The starting design is a 63-residue minibinder that lays two helices against an SRPBCC domain-containing protein from Pseudomonadota.

Target sequence, possibly a single domain of the protein: MSDQTDPDSEIRREGRREHTADHVADQAPSLTIRRRLRASAAQVWAAWTQPEQLMRWMQPLGNTCVHAEADVRVGGRFRVVMHAPDGEVHDVSGRYLEVVPEQKLAFTWAWHTTPQRESRVTVRLHAEGEATLLTLTHERFFDEAARNSHHQGWTSALDLLAARFG

Starting binder sequence: MTKLQKRLAAKYLAYNTFQYNSFKFLKENGGEGAEEEKKAAIAIMRAMRAERRKLQRAVDAEQ

A model of the two together, with the target as the first chain:
């Protein structure tokens, strides 16, 4: 959730794509998390696309979500700002790449302190009776440390999302 | 990754793990009466963050 790897030694601004695109993108770390939610696809979609709902569950690791924006259309911007208990600010934004209502939401993901470390999140929803199978993939991480930190954060946030539905 | 970079990554994971365990537990078992425990956890997080930031400066100096 929080960006735990600072943008220093393995990304240079001038070389963001020069050296990483040919090699790192093919082997870039990724994660996948699945959850079966006791909610319809429409309910889960609303939880991901309405800022007031995002603020209720996007609180990984004990953070407080203090701001959310979601202009849910291809090219639209989202932004989430969270505060850690110790006062650290986590400010993430990106743009929607794919918007298929109640089925698929894909967007870019970058912390404001490291805008060059852009990764990609895809959320897929598959209705299963009155429940929904959510599959979250997050790929193109800068390194394994970033992937591992985000795995901690997403696990926590998705547990909170699931808890909203009982 | 260098040896210092690996240490820095470990500090981030430890910080995240401590935050999660401290505040998930306090939310589940505390309430208004858990304020002293929250203050203690915040103080520890601040110390961990300070150590992480010091290590970050050492990593930056290698560059």
């Amino acid at each position: 959730m929080s960006d735990q790897t600072d943008p220093d030694s393995e990304i240079r601004r001038e070389g963001r794509r020069e050296h990483t695109a040919d090699h790192v993108a093919d082997q870039a770390p990724s994660l996948t998390i699945r959850r079966r939610l006791r909610a319809s696809a429409a309910q889960v979609w609303a939880a991901w696309t309405q800022p007031e709902q995002l603020m209720r569950w996007m609180q990984p690791l004990g953070n407080t979500c203090v701001h959310a924006e979601a202009d849910v259309r291809v090219g639209g911007r989202f932004r989430v700002v969270m505060h850690a208990p110790d006062g650290e600010v986590h400010d993430v934004s990106g743009r929607y790449l794919e918007v298929v209502p109640e089925q698929k939401l894909a967007f870019t993901w970058a912390w404001h302190t490291t805008p060059q470390r852009e990764s990609r999140v895809t959320v897929r929803l598959h209705a299963e009776g009155e429940a929904t199978l959510l599959t979250l993939t997050h790929e193109r991480f800068f390194d394994e440390a970033a992937r591992n930190s985000h795995h901690q954060g997403w696990t926590s946030a998705l547990d909170l999302l699931a808890a909203r539905f009982g | 990754m260098t040896k210092l970079q690996k240490r820095l990554a470990a500090k981030y994971l430890a910080y995240n793990t401590f935050q999660y365990n401290s505040f998930k537990f306090l939310k589940e078992n505390g309430g208004e009466g858990a304020e002293e425990e929250k203050k203690a956890a915040i103080a520890i997080m601040r110390a961990m963050r300070a150590e992480r930031r010091k290590l970050q400066r050492a990593v930056d100096a290698e560059q």

On the binder's first helix, N16, Q19 and Y20 gather around L61 in a target loop, while L13, N16 and T17 meet the target helix that bears N148, S149 and Q152. On the second, I42 and M45 rest against target loop residues P85 and D86, and R49, R52 and R53 reach the acidic patch formed by the target's D86 and E88. All structures and outcomes described here come from computational prediction and assessment of the interface, not from measurement. Each trial edits the best design so far, called the baseline.

Trial 1, Y12→L in the first helix, is predicted to impair binding. The tyrosine only grazes target D3, Q4, D6 and S149, and the leucine variant cannot be placed reliably on the target. These neighbours are all polar, so a purely hydrophobic side chain may suit them poorly. The starting design remains the baseline.

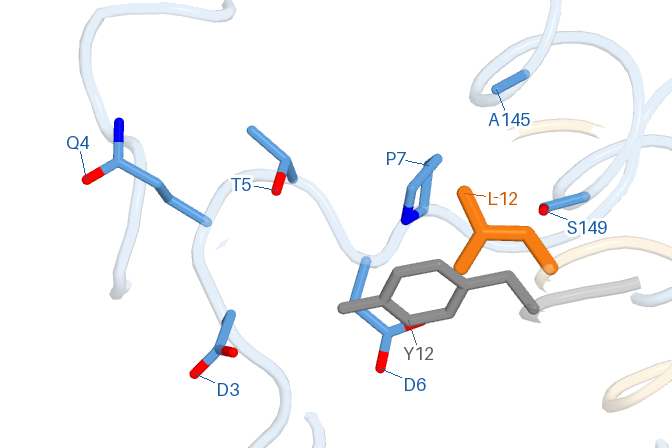
Y12→L is shown with the old side chain in gray, the new one in orange, and target residues including D3, Q4, D6 and S149 in blue. In every panel, a dashed line is a polar contact in that particular model; the discussion ignores those that don't recur across predictions.

In trial 2, Q19→W makes predicted affinity much lower. From the first helix, the glutamine hydrogen-bonds to target N63 and the backbone of L61 while packing against L61 and P85. Tryptophan yields no dependable model of the complex, probably because its bulky ring cannot reproduce the amide's bonds in the same space. Q19 stays.

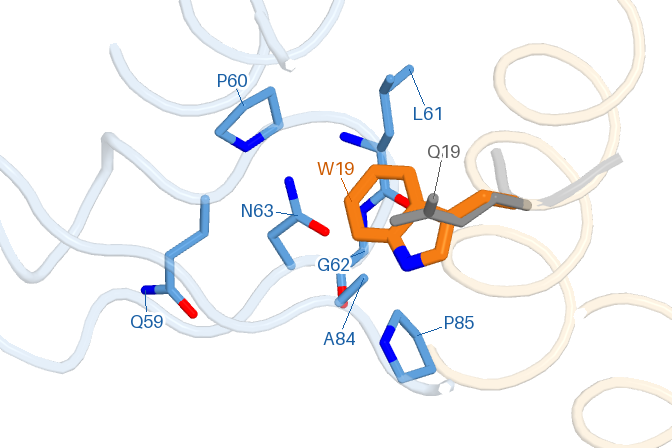
Q19→W is overlaid on the baseline pose beside target L61, N63 and P85.

Trial 3, N16→R, is predicted to diminish binding sharply. This first-helix asparagine spans two parts of the target, touching L61 and hydrogen-bonding to Q152. With arginine, the binder's position becomes uncertain, which suggests that a long, charged side chain does not fit where the short amide does. The edit is dropped.

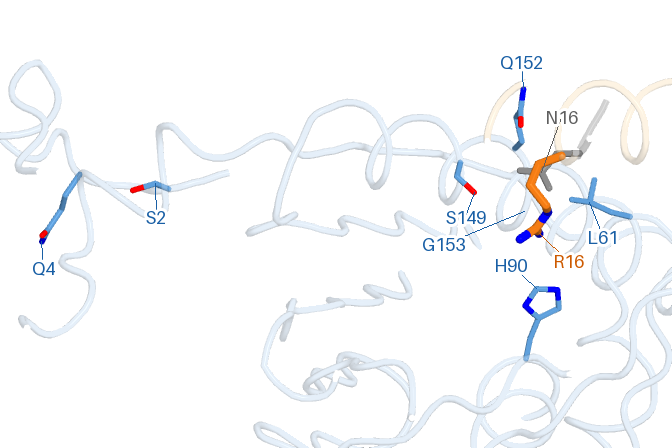
N16→R appears among target L61, H90, S149 and Q152.

With M45→L in trial 4, the design is predicted to bind more tightly. Methionine on the second helix lies against target P85 and D86, whereas leucine keeps only the contact with D86. The binder also shifts, bringing its L13 against target Q152. The shorter, branched side chain may let the helices settle better, so that the benefit arises partly away from the edit. L45 enters the baseline.

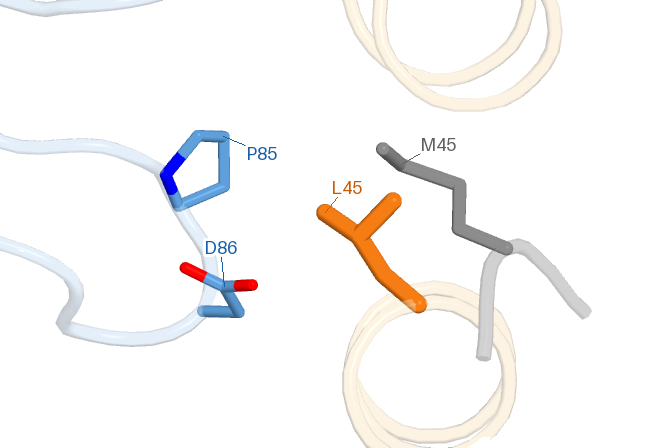
M45→L is shown next to target P85 and D86.

Trial 5, Y20→Q, is predicted to be very harmful. The tyrosine extends from the first helix to pack against target L61 and S156, and no convincing bound arrangement emerges with glutamine. A flexible amide probably cannot replace the broad surface that the ring offers the target's leucine. Y20 is retained.

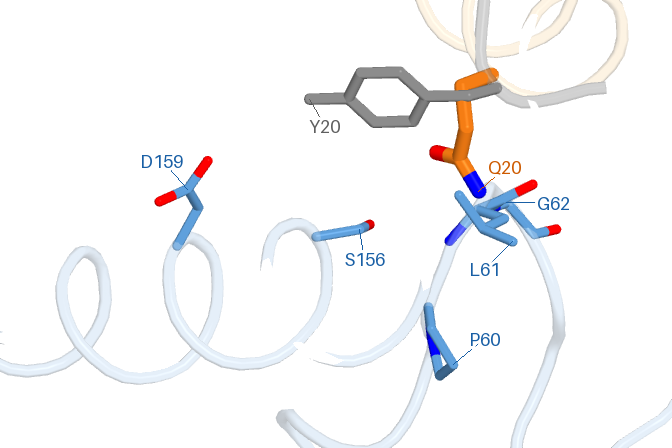
Y20→Q is superimposed on the baseline pose near target P60, L61 and S156.

In trial 6, A9→S leaves predicted affinity about the same. Alanine in the first helix touches target A145; serine preserves this contact and adds a hydrogen bond to target N148, while binder R49 gains packing against target E88. A new hydrogen bond may do little more than repay the cost of taking its partners out of water. The baseline keeps alanine.

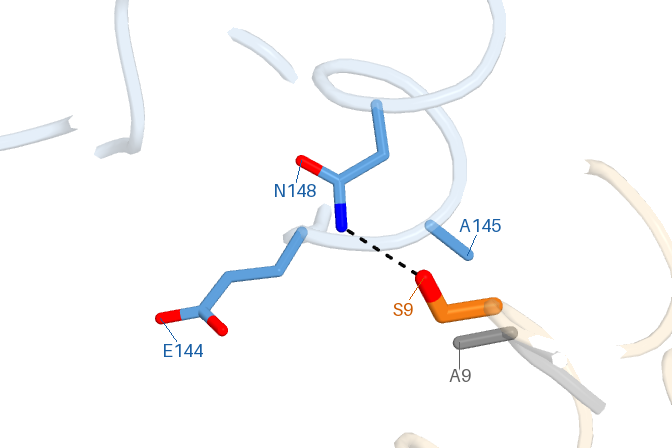
A9→S is drawn with target E144, A145 and N148.

Trial 7 makes the edit R52→Q, and the variant is predicted to bind far more weakly. The arginine forms a salt bridge from the second helix to E88 on a target strand. Glutamine is polar but neutral, and the variant has no well-defined placement, so the positive charge appears to matter in this baseline. R52 stays.

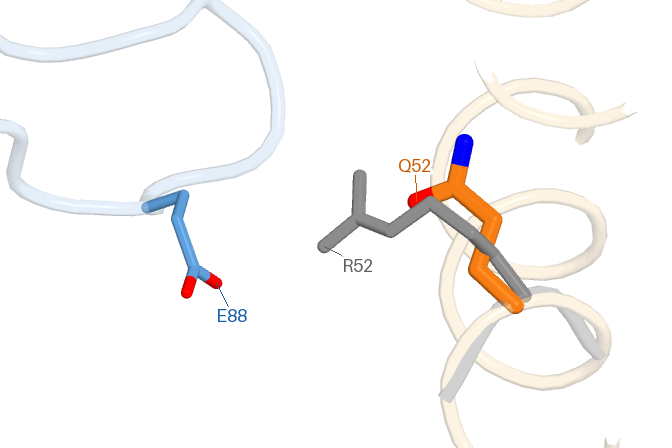
R52→Q is shown opposite target E88.

Q19→F, in trial 8, is predicted to impair binding severely and is set aside. Phenylalanine has no side-chain group to replace the glutamine's hydrogen bonds to target N63 and the L61 backbone, and the model of the complex is unreliable. Taken with the tryptophan result, this suggests that the target loop needs a slim polar partner more than extra hydrophobic surface.

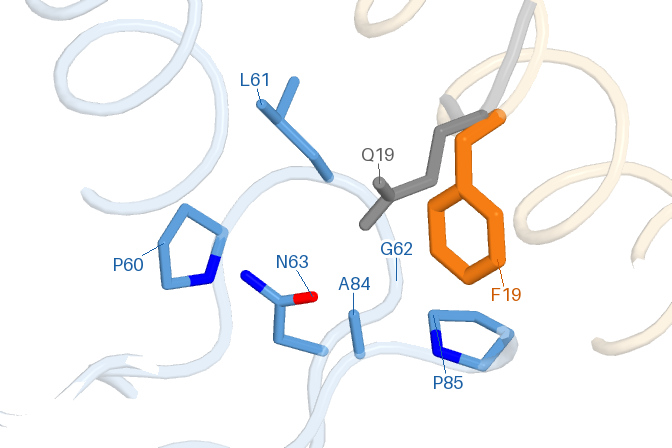
Q19→F is laid onto the baseline pose alongside target L61, G62, N63 and P85.

In trial 9, R49→L is predicted to diminish binding greatly. In the baseline, this second-helix arginine makes a salt bridge with target D86. Leucine would present a short hydrocarbon group to an acidic patch, a plausible reason why the variant finds no clear position on the target. The arginine is kept.

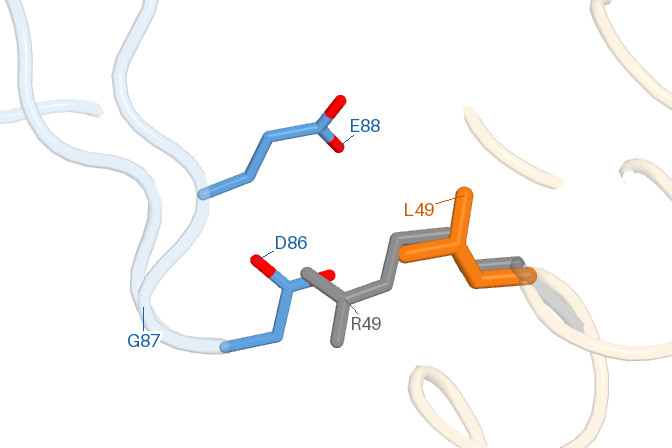
R49→L is overlaid on the baseline pose by target D86, G87 and E88.

Trial 10, K27→Y, gives lower predicted affinity. The lysine, late in the first helix, has no consistent target partner, whereas tyrosine packs against target G62 and P85 and hydrogen-bonds to the G62 backbone. However, the binder moves: its L13 loses packing with target N148 and a backbone hydrogen bond to target Q152, and its N16 no longer packs against Q152. The gain at the loops seems to cost more along the target helix than it is worth, and K27 stays.

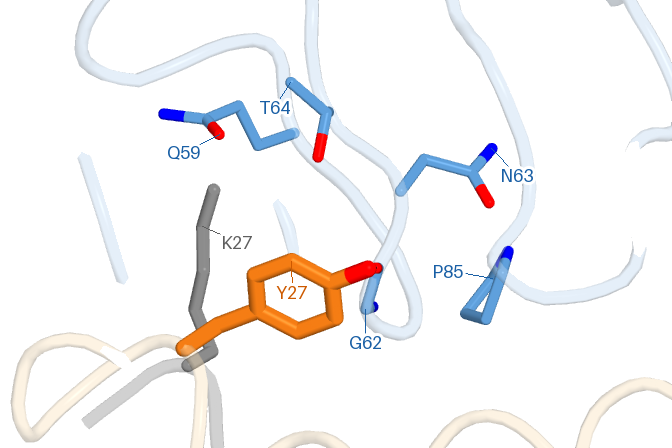
K27→Y is shown near target G62, N63 and P85.

For trial 11, Y15→D is predicted to be strongly harmful. The first-helix tyrosine hydrogen-bonds to target D86 and E88 in the baseline. Aspartate would bring a negative charge toward these carboxylates, and repulsion may explain why no trustworthy complex is obtained. The baseline is unchanged.

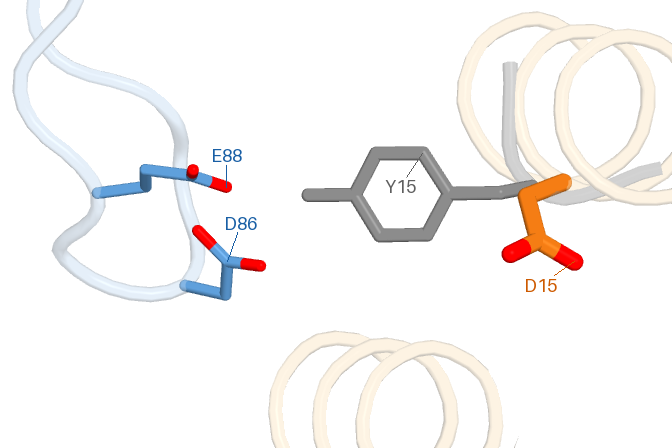
Y15→D is superimposed on the baseline pose with target D86 and E88.

Trial 12 introduces M1→K, and predicted affinity is far lower. The methionine, in the loop at the binder's amino terminus, rests against target E144. A lysine might be expected to suit that acidic neighbour, yet the variant cannot be positioned with confidence. The contacts do not explain this result, and the edit is not kept.

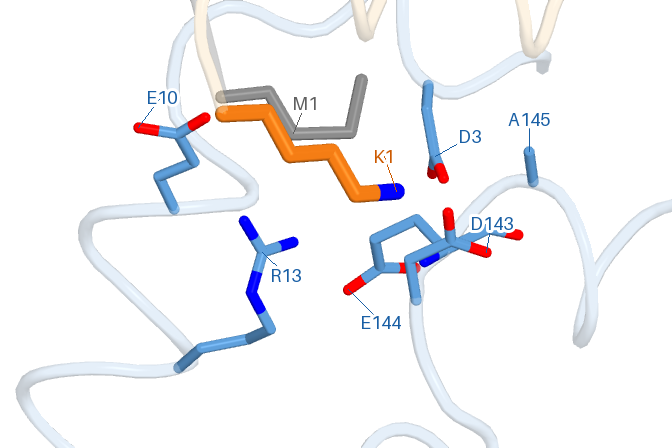
The binder's M1→K is laid onto the baseline pose near target D143, E144 and A145.

With I42→R in trial 13, the design is predicted to bind much more weakly. Isoleucine on the second helix sits against target P85 and D86, and arginine leaves the binding mode unresolved. Although D86 is acidic, this position seems to call for compact packing rather than a long, charged side chain. I42 remains.

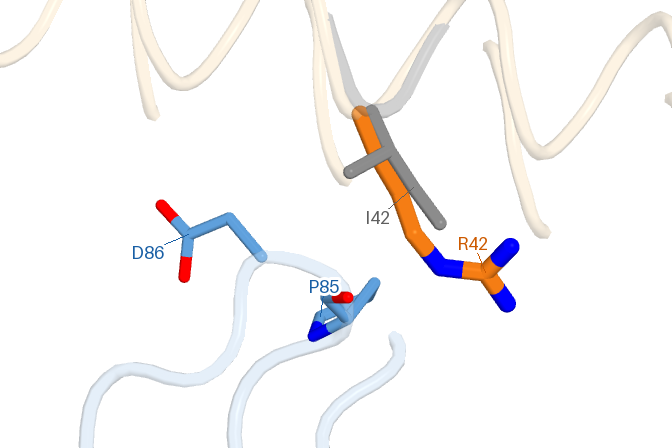
I42→R is overlaid on the baseline pose next to target P85 and D86.

Trial 14, Y15→I, is predicted to boost binding substantially. The tyrosine's hydrogen bonds to target D86 and E88 disappear, and isoleucine makes no lasting target contact of its own. Instead the binder shifts, and its R49 now packs against both acidic residues. Removing the ring may give that arginine better access. Aspartate also removes the ring, but its charge presumably cancels any such advantage. I15 joins L45 in the baseline.

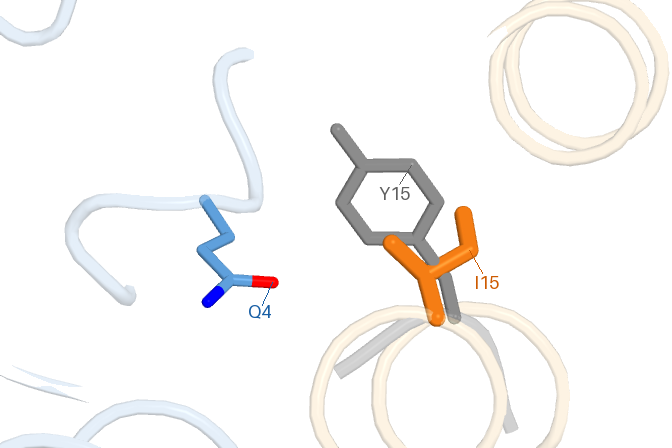
Y15→I is shown near target Q4, with the previous binder laid onto the new pose.

In trial 15, Y12→Q is predicted to improve binding. Tyrosine now brushes target A145, S149 and Q152, while glutamine only skims S149. The pose adjusts, and binder Y20 regains the packing against target S156 seen in the starting design. A flexible polar side chain may suit this edge of the interface better than tyrosine or leucine, although the leucine result comes from a different baseline. Q12 is carried forward.

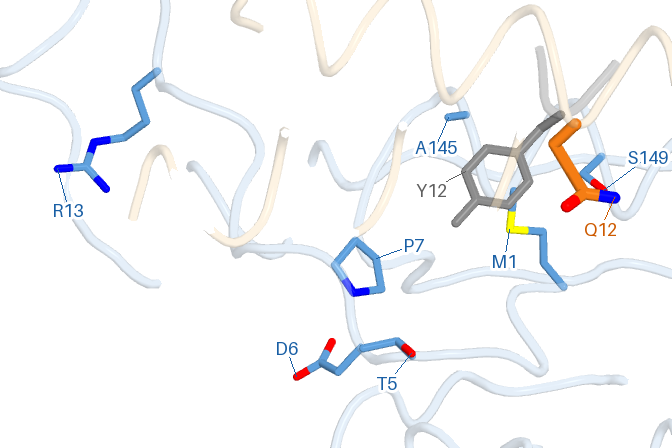
Y12→Q appears with target residues including D6, A145 and S149.

Trial 16 applies A9→S to the updated baseline, where it is predicted to be harmful. Serine packs against target A145, which alanine now touches only lightly, but it forms no hydrogen bond to target N148, and binder Y20 loses its contact with target S156. The intervening shifts in pose may explain why an edit predicted to be harmless in trial 6 carries a cost here. A9 stays.

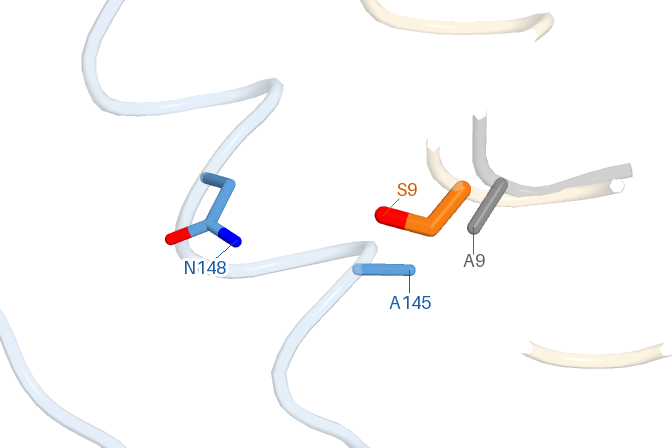
A9→S is drawn beside target A145 and N148.

E37→F, in trial 17, is predicted to leave binding essentially unchanged. Neither glutamate nor phenylalanine engages the target from this second-helix position, which probably explains why so large a change in chemistry has so little effect. The baseline keeps E37.

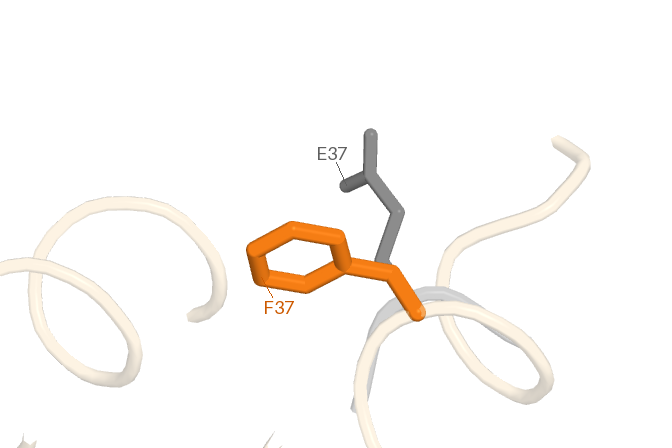
E37→F is shown with no target residue close enough to draw.

The best design overall is Y12→Q + Y15→I + M45→L. It is predicted to bind much more tightly than the starting design, and its interface is modelled with confidence.

Final binder sequence: MTKLQKRLAAKQLAINTFQYNSFKFLKENGGEGAEEEKKAAIAILRAMRAERRKLQRAVDAEQ

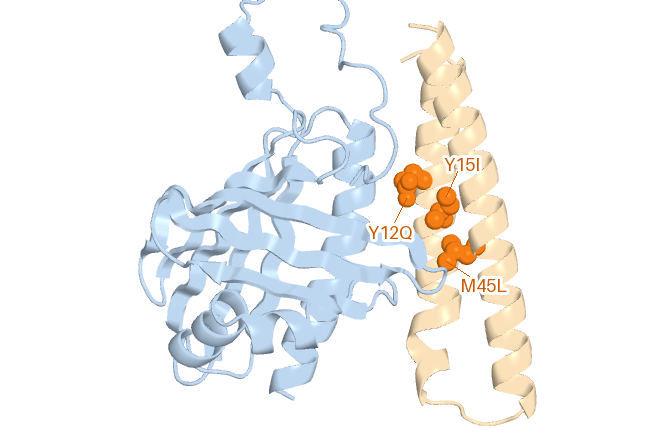
The final complex is shown with the target in pale blue, the binder in pale orange, and the side chains that differ from the start as orange spheres.

The predictions favor a first helix that combines precise polar contacts with broad packing. Binder position 16 suits a short amide, which in the final design touches target L61 and hydrogen-bonds to S149 and Q152. Binder position 19 suits glutamine, bonded to target N63 and the L61 backbone, and position 20 suits an aromatic ring against target L61 and S156. Around them, binder L13 packs against target N148 and S149, binder T17 bonds to target Q152, and binder F23 covers target P85, although no trial varies these positions.

On the second helix, the predictions favor compact hydrophobic side chains at binder positions 42 and 45 against target D86, with arginines facing the acidic patch. Binder R49 forms a salt bridge to target D86 and packs against E88, and binder R46 hydrogen-bonds to the D86 backbone. Arginine is also favored over glutamine at binder position 52, though its salt bridge is not among the final contacts. At the binder's margins, glutamine at 12 and isoleucine at 15 appear to help by letting other residues sit better, and methionine is preferred to lysine at 1 for reasons that remain unclear.

The binder changes to avoid, on these predictions, are aromatic bulk at 19, arginine at 16 or 42, negative charge at 15, and loss of the ring at 20 or the charge at 49 or 52. Added contacts, such as those of tyrosine at 27 or serine at 9, are disfavored when they come at the expense of the existing fit along the target helix.